# Shaping a nanobody interface against a DUF429 domain-containing protein

A protein surface that mixes hydrocarbon with charge poses a double problem: a binder must cover the nonpolar groups while leaving the polar ones either paired or in water. This site on a DUF429 domain-containing protein is such a surface. Its helices present leucines among glutamate, lysine and arginine, while neighboring strands offer further nonpolar side chains and backbone groups able to form hydrogen bonds.

Target sequence: MPYGTLPVVVGIDLAGSPRRPTGLCLLDGTRAVTSVAFGDEEILALVKLARPAIVPIDAPLSLPSGRRSIHARTGEHLRECDRELLRRKIRFFPITLGPMRMLTARGLALKRRLVKMDYRPVECYPGAAQDVWGLPRQHRDLFGLLAGLRRLGLRGLKKTATSDELDAATAALVGRWFLDGRGTMLGGEEGILVPVIAGCGRVV

Starting nanobody sequence: EVQLVESGGGLVQPGRSLTLSCAASGFTFSIALMGWYRQAPGKQRELVAAIVVNFIKYADSVKGRFTISRDNAKNSIYLQMNSLRPEDTALYYCAAYDRSTDRWYWGQGTQVTVSS

Modelled complex:
Amino acid sequence: MPYGTLPVVVGIDLAGSPRRPTGLCLLDGTRAVTSVAFGDEEILALVKLARPAIVPIDAPLSLPSGRRSIHARTGEHLRECDRELLRRKIRFFPITLGPMRMLTARGLALKRRLVKMDYRPVECYPGAAQDVWGLPRQHRDLFGLLAGLRRLGLRGLKKTATSDELDAATAALVGRWFLDGRGTMLGGEEGILVPVIAGCGRVV
Amino acid sequence: EVQLVESGGGLVQPGRSLTLSCAASGFTFSIALMGWYRQAPGKQRELVAAIVVNFIKYADSVKGRFTISRDNAKNSIYLQMNSLRPEDTALYYCAAYDRSTDRWYWGQGTQVTVSS
Repeated sequence: MPYGTLPVVVGIDLAGSPRRPTGLCLLDGTRAVTSVAFGDEEILALVKLARPAIVPIDAPLSLPSGRRSIHARTGEHLRECDRELLRRKIRFFPITLGPMRMLTARGLALKRRLVKMDYRPVECYPGAAQDVWGLPRQHRDLFGLLAGLRRLGLRGLKKTATSDELDAATAALVGRWFLDGRGTMLGGEEGILVPVIAGCGRVV
Repeated sequence: EVQLVESGGGLVQPGRSLTLSCAASGFTFSIALMGWYRQAPGKQRELVAAIVVNFIKYADSVKGRFTISRDNAKNSIYLQMNSLRPEDTALYYCAAYDRSTDRWYWGQGTQVTVSS
């Protein structure tokens, strides 16, 4: 197949530190290849290899309006995209929650590097997408998630894929849906990308 | 110091197979972005195949005929070239990408000649 007829997507399930595995998915057409990585240099090397049209990342990529640092103890705790998740009754962790602060700091740094390289990082929340698609979240039923992603058209996912890898594949598929006009940004231009199902598929 | 040493080039008949090898040193091999490029006389150097971890990219002209692989224990990448054609004749270079300088490092190249 001609490489330039369909854009590729790289999905990232970012860990809060390089000591924990980050899920990676390269999606080319319907073919998904997944792996884990630990350092940001491995992540950036994949992005350089693939030259993706969009990079959905499972990490906060923005701060609440008026907050200059994720490390500050004061300031707003919720972004507009977080308020959109609340309105839809989609469960999530606020970005200022202790463990989320490290992930947010890493996500912001990775976003800055990707933008400097002329790539398009976007925040994605795999749990939200799984809820919208009616798929089980990875901690509830990992095999059911795998089967659901295959039913949505992904090929190449291994039975041995980890939860990190399947969340990265989810993120990549959301990016594909967005490029196909089947996605929306919750909370404005720097919000969270979610898939849209015609006729009402959103979890509220 | 980054060093890349190619081997395995030669003269082969069309339709035959050849395997190129590249031994690498001077960087963290297992996470490196590496690849094979080729340059035919009078043409620009072009990508043949690249690999990082288990992610692979091929040029359209070699898909289905060439296979790149990596052996972390030997700090080596390979290019299996099947169904060779005269247009595959080129000097083949091993390359490694250094993120700190945003540069590719190159071996000296190994000649592949496919004679009809």

Residues are numbered sequentially along each chain, not by an antibody scheme. All structures and binding outcomes here are computational predictions, not experimental measurements.

At the start, the binder's CDR1 loop places Ile31 against target Glu42, and Leu33 against target Lys48 and Leu49. Its CDR2 loop, including Val52, Asn54, Phe55 and Lys57, spans helix and strands. In CDR3, Tyr97 rests on target Lys48, and Arg99 forms a salt bridge with target Glu41 while lying near the like-charged target Arg113. Each step changes the binder and is compared with the current lead, initially this starting design.

Step 1. With Phe55→Ser and Arg99→His, the nanobody is expected to be a much weaker binder. In the lead, Phe55 nestles among target Leu24, Leu26, Val33, Ser35 and Leu46, a largely nonpolar patch that a small, polar serine would probably cover poorly. However, the variant cannot be placed reliably on the target, and the effects of the two changes cannot be separated.

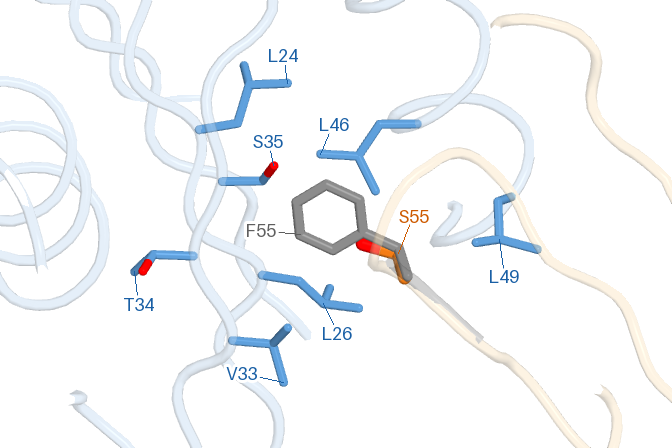
Phe55→Ser laid onto the earlier pose near target Leu24, Leu26 and Leu46, with the old side chain gray, the new one orange and target residues blue. Only one of the repeated predictions is pictured each time, with dashes for its possible hydrogen bonds; the description keeps to bonds found in a majority of the models.

Step 2. Asn54→His alone is expected to give a much weaker binder. In the lead, the asparagine hydrogen-bonds to the backbone of target Thr34; with histidine, no dependable binding arrangement emerges. Hydrogen bonds to a strand demand a particular reach and angle, which the bulkier ring may be unable to supply.

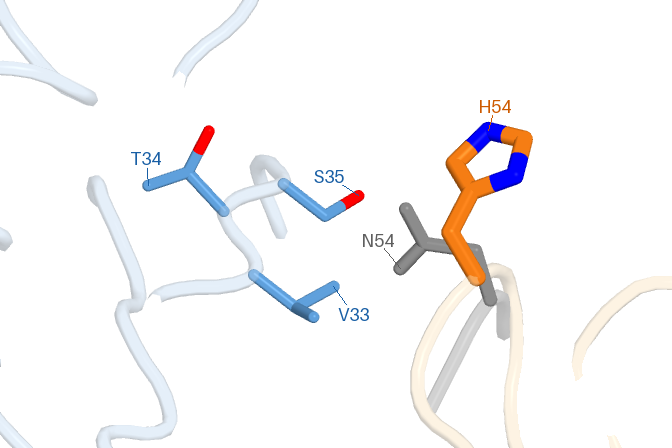
Asn54→His beside target Val33, Thr34 and Ser35.

Step 3. Combining Ile31→Val with Asp98→Leu yields what is expected to be a stronger binder, and both changes are carried forward. Position 31 still touches target Glu42, while neither residue at 98 makes a lasting target contact. Elsewhere, binder Val52 gains contact with target Leu46, binder Asn54 a hydrogen bond to target Ser35, and binder Phe55 contact with target Thr34. Closer seating of CDR2 may outweigh the accompanying loss of binder Arg99's salt bridge, but neither change can be credited alone.

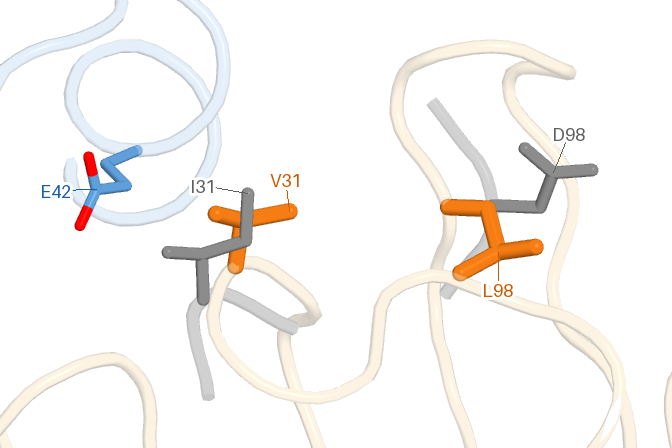
Ile31→Val and Asp98→Leu, shown with target Glu42.

Step 4. The Tyr97→Val variant is expected to be a weaker binder than the current lead. Tyrosine lies against target Lys48, whose long hydrocarbon stem suits a flat ring, whereas valine hardly reaches it. Binder Asp102 gains a salt bridge to that lysine, but binder Arg99 loses contact with target Leu44. The new charge pair apparently does not repay the lost packing.

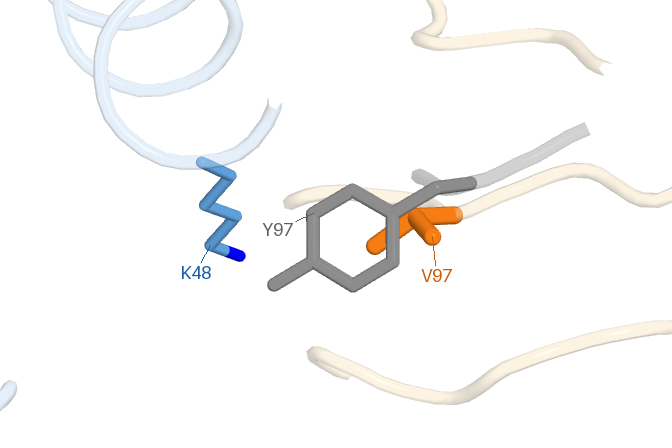
Tyr97→Val next to target Lys48.

Step 5. Asn54→Gly together with Tyr97→Arg is expected to produce a much weaker binder. Glycine removes the side chain that hydrogen-bonds to target Thr34 and Ser35, and arginine would bring positive charge toward target Lys48. Either could be costly, though the model offers no trustworthy complex in which to examine them.

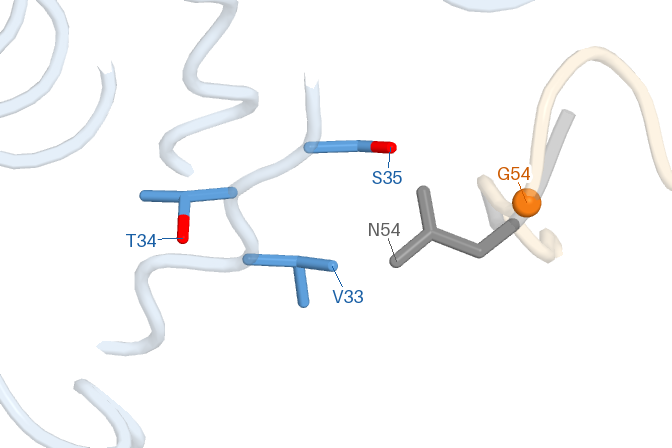
Asn54→Gly with target Val33, Thr34 and Ser35.

Step 6. Val53→Leu, in CDR2, is expected to make a stronger binder and becomes part of the current lead. Both side chains rest against target Glu42. Leucine's extra carbon may fill the space more snugly, but the contacts themselves do not explain the gain.

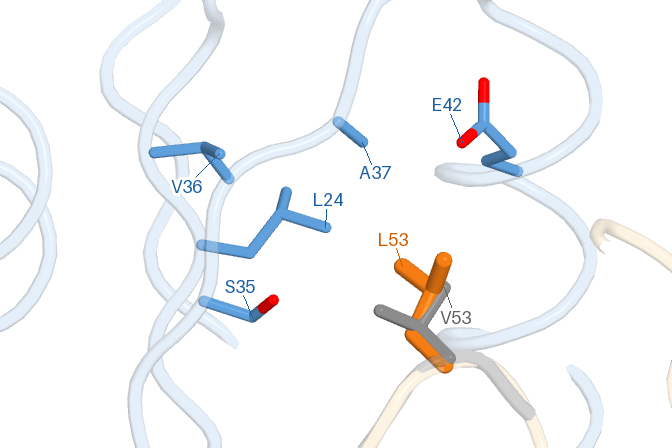
Val53→Leu near target Ser35, Ala37 and Glu42.

Step 7. Arg99→Ala produces what is expected to be a much stronger binder, and the change is kept. The arginine, without its salt bridge since step 3, still leans on target Glu41. Alanine fits against target Glu41 and Leu44, and its backbone hydrogen-bonds to target Arg113; binder Val31 also gains contact with Glu41. Removing a long, positive side chain probably lets the loop settle closer to the target's own arginine.

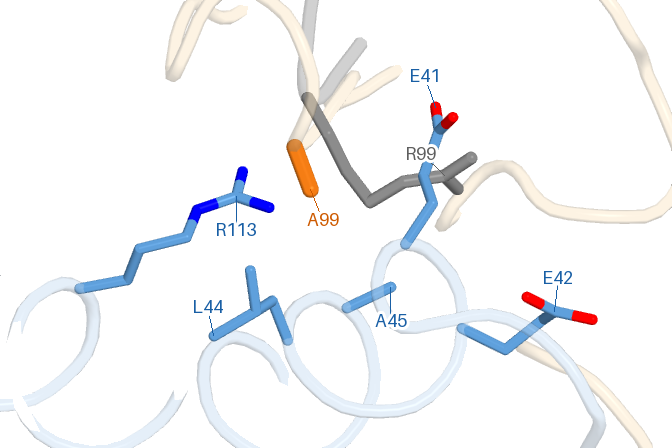
Arg99→Ala among target Glu41, Leu44 and Arg113.

Step 8. With Tyr97→Leu, a weaker binder is expected. Leucine maintains contact with target Lys48, and the salt bridge from binder Asp102 appears again. Yet binder Leu33 loses its contact with that lysine, as does binder Val31 with target Glu41. As in step 4, the tyrosine seems to support packing beyond its own position.

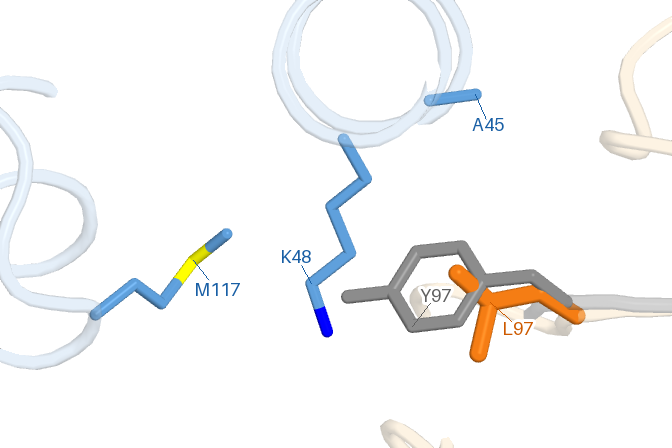
Tyr97→Leu with target Ala45, Lys48 and Met117.

Step 9. The pair Leu53→His and Tyr97→Leu is expected to give a much weaker binder. Histidine trades packing against target Glu42 for a hydrogen bond, while Leu97 still meets target Lys48. Binder Asp102 gains its salt bridge and binder Val31 loses target Glu41 as before, but now binder Ala99 also loses its hold on target Leu44 and Arg113. Comparison with step 8 suggests that histidine adds a penalty of its own, at least alongside Leu97.

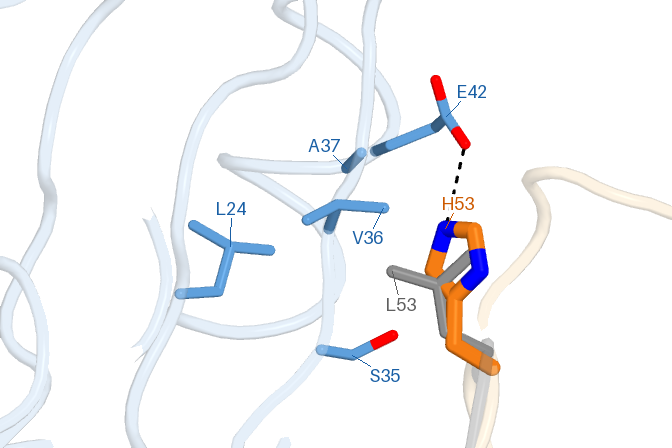
Leu53→His near target Ser35, Ala37 and Glu42.

Step 10. A nanobody carrying Val52→Gly and Phe55→Trp is expected to be a much weaker binder. No reliable bound structure is obtained. Glycine removes the side chain that covers target Ala45, Leu46 and Leu49, and tryptophan may be too large for the space phenylalanine occupies. How much each contributes is unresolved.

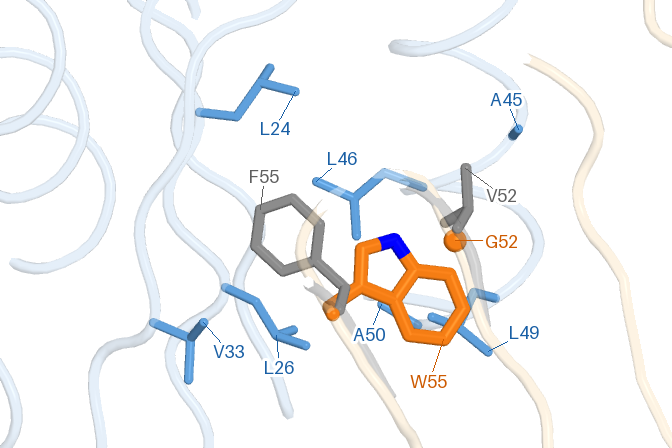
Val52→Gly and Phe55→Trp laid onto the earlier pose, with target Leu24, Leu26, Ala45, Leu46 and Leu49.

Step 11. Phe55→Arg, made by itself, is expected to yield a much weaker binder. The ring's broad contact across strands and helix gives way to a glancing touch on target Leu26 and Leu49. Binder Leu53 gains contact with target Leu46, but binder Lys57 loses a hydrogen bond to the backbone of target Leu49. A charged group is costly to bury among leucines, which probably explains why arginine cannot stand in for the ring.

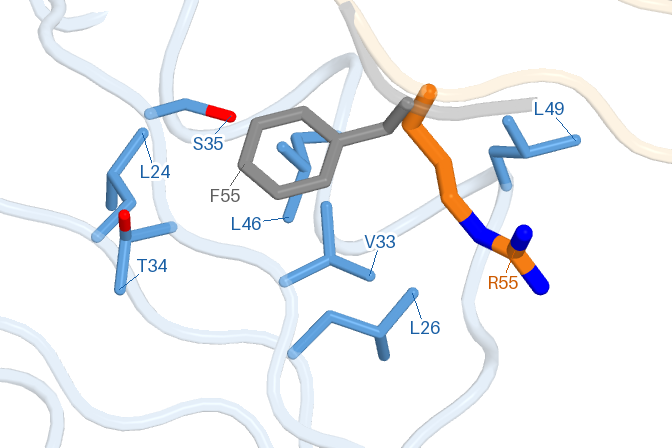
Phe55→Arg among target Leu24, Leu26, Val33, Leu46 and Leu49.

Step 12. Val31→Leu with Ala99→Ser leaves expected binding about the same, so the lead stands. Leucine keeps contact with target Glu42 but not Glu41. Serine preserves alanine's contacts and adds a hydrogen bond to the backbone of target Glu41. Both changes may be neutral, or a gain from one may offset a loss from the other.

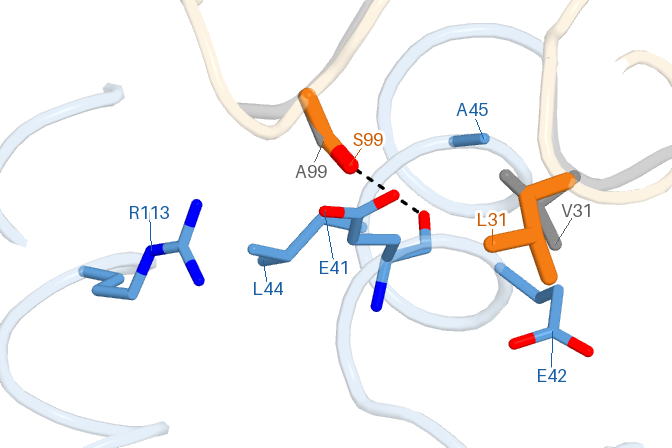
Val31→Leu and Ala99→Ser with target Glu41, Glu42, Leu44 and Arg113.

Step 13. Together, Leu53→Tyr and Asn54→Asp are expected to make a weaker binder. Tyrosine reaches target Ala37 as well as Glu42. Aspartate lies against target Ser35 and hydrogen-bonds to it, but the bond to the backbone of target Thr34 disappears. Aspartate lacks asparagine's hydrogen-bond donor, a plausible cause, although the tyrosine may share responsibility.

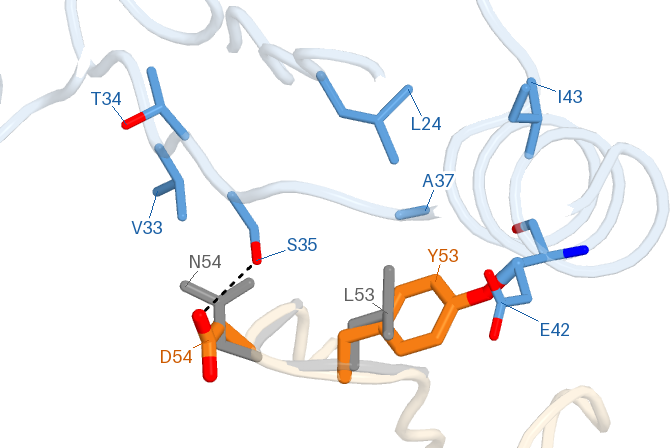
Leu53→Tyr and Asn54→Asp beside target Thr34, Ser35, Ala37 and Glu42.

Step 14. The Ser100→Arg variant is expected to be a comparable binder and is not retained. This CDR3 serine only grazes target Glu41 and Arg113, whereas arginine lies along Glu41 and forms a salt bridge with it. The attraction may be offset by the cost of ordering a flexible side chain and displacing water from both charges.

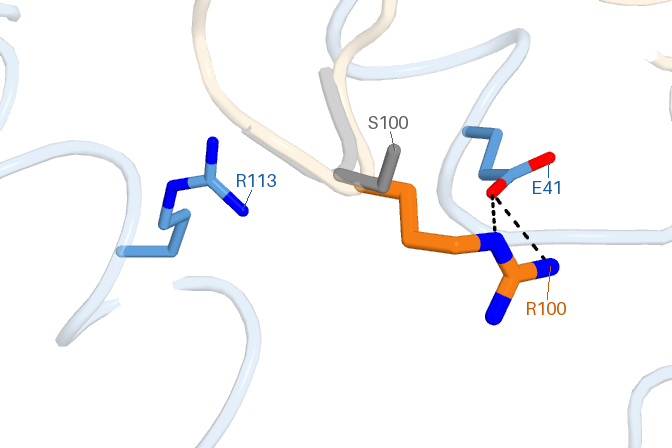
Ser100→Arg with target Glu41 and Arg113.

Step 15. After Leu98→Phe, the binder is expected to be neither clearly stronger nor weaker, and leucine stays. Either residue merely brushes target Glu41, so the ring seems to have little surface to cover. Elsewhere, binder Asp102 pairs with target Lys48, while binder Val31 loses contact with target Glu41.

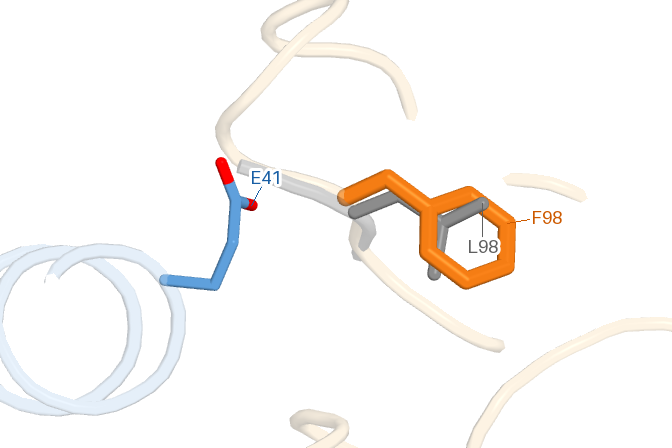
Leu98→Phe near target Glu41.

Step 16. Lys57→Leu is expected to give a binder of similar strength, leaving the lead in place. Leucine retains contact with target Leu49 but cannot make lysine's hydrogen bond to that residue's backbone. This suggests that the bond is dispensable when nonpolar contact remains.

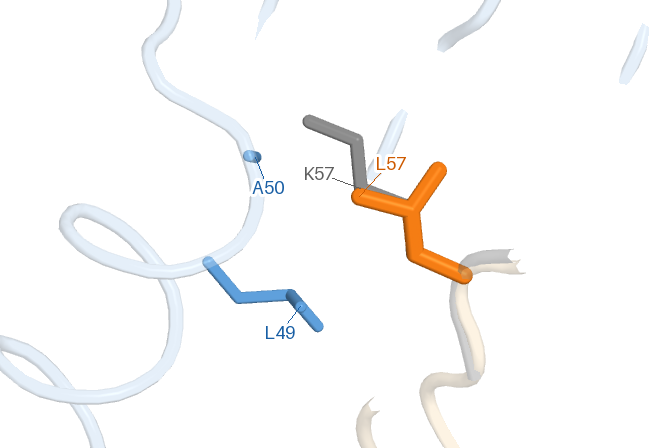
Lys57→Leu beside target Leu49 and Ala50.

The best design overall is the lead from step 7, which carries Ile31→Val, Val53→Leu, Asp98→Leu and Arg99→Ala. It is expected to be a much stronger binder than the starting nanobody, and its interface is modeled with confidence.

Final sequence: EVQLVESGGGLVQPGRSLTLSCAASGFTFSVALMGWYRQAPGKQRELVAAIVLNFIKYADSVKGRFTISRDNAKNSIYLQMNSLRPEDTALYYCAAYLASTDRWYWGQGTQVTVSS

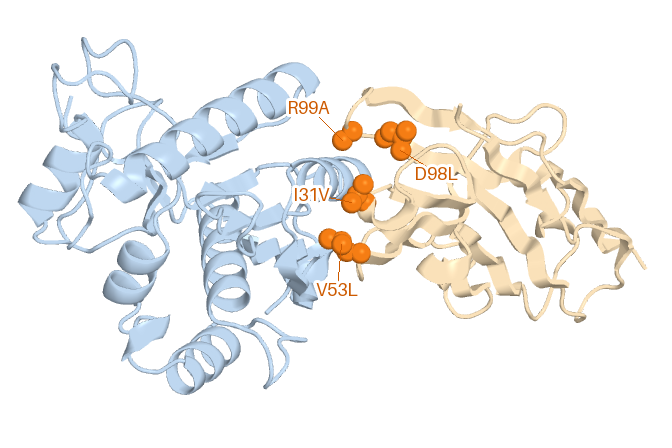
The final complex, with the target pale blue, the binder pale orange and side chains that differ from the start as orange spheres.

Against this target, the predictions favor an interface built around the binder's CDR2. Phe55 covers the nonpolar patch between strands and helix, Asn54 offers a compact amide to target Thr34 and Ser35, and aliphatic side chains at 52 and 53 lie against the helix, with leucine preferred at 53. In CDR3, they favor tyrosine at 97 against target Lys48 and a small residue at 99, whose backbone can then reach target Arg113. Binder Val31 and Leu33 add nonpolar contact along the helix, while positions 57, 98 and 100 tolerate the alternatives tried on the best design.

The predictions argue against arginine at binder positions 55 and 99, histidine at 54 and probably 53, and aliphatic replacements for Tyr97. No variant that adds a salt bridge is expected to bind better, so close packing and well-placed hydrogen bonds involving backbone appear more useful here than pairing the target's charges.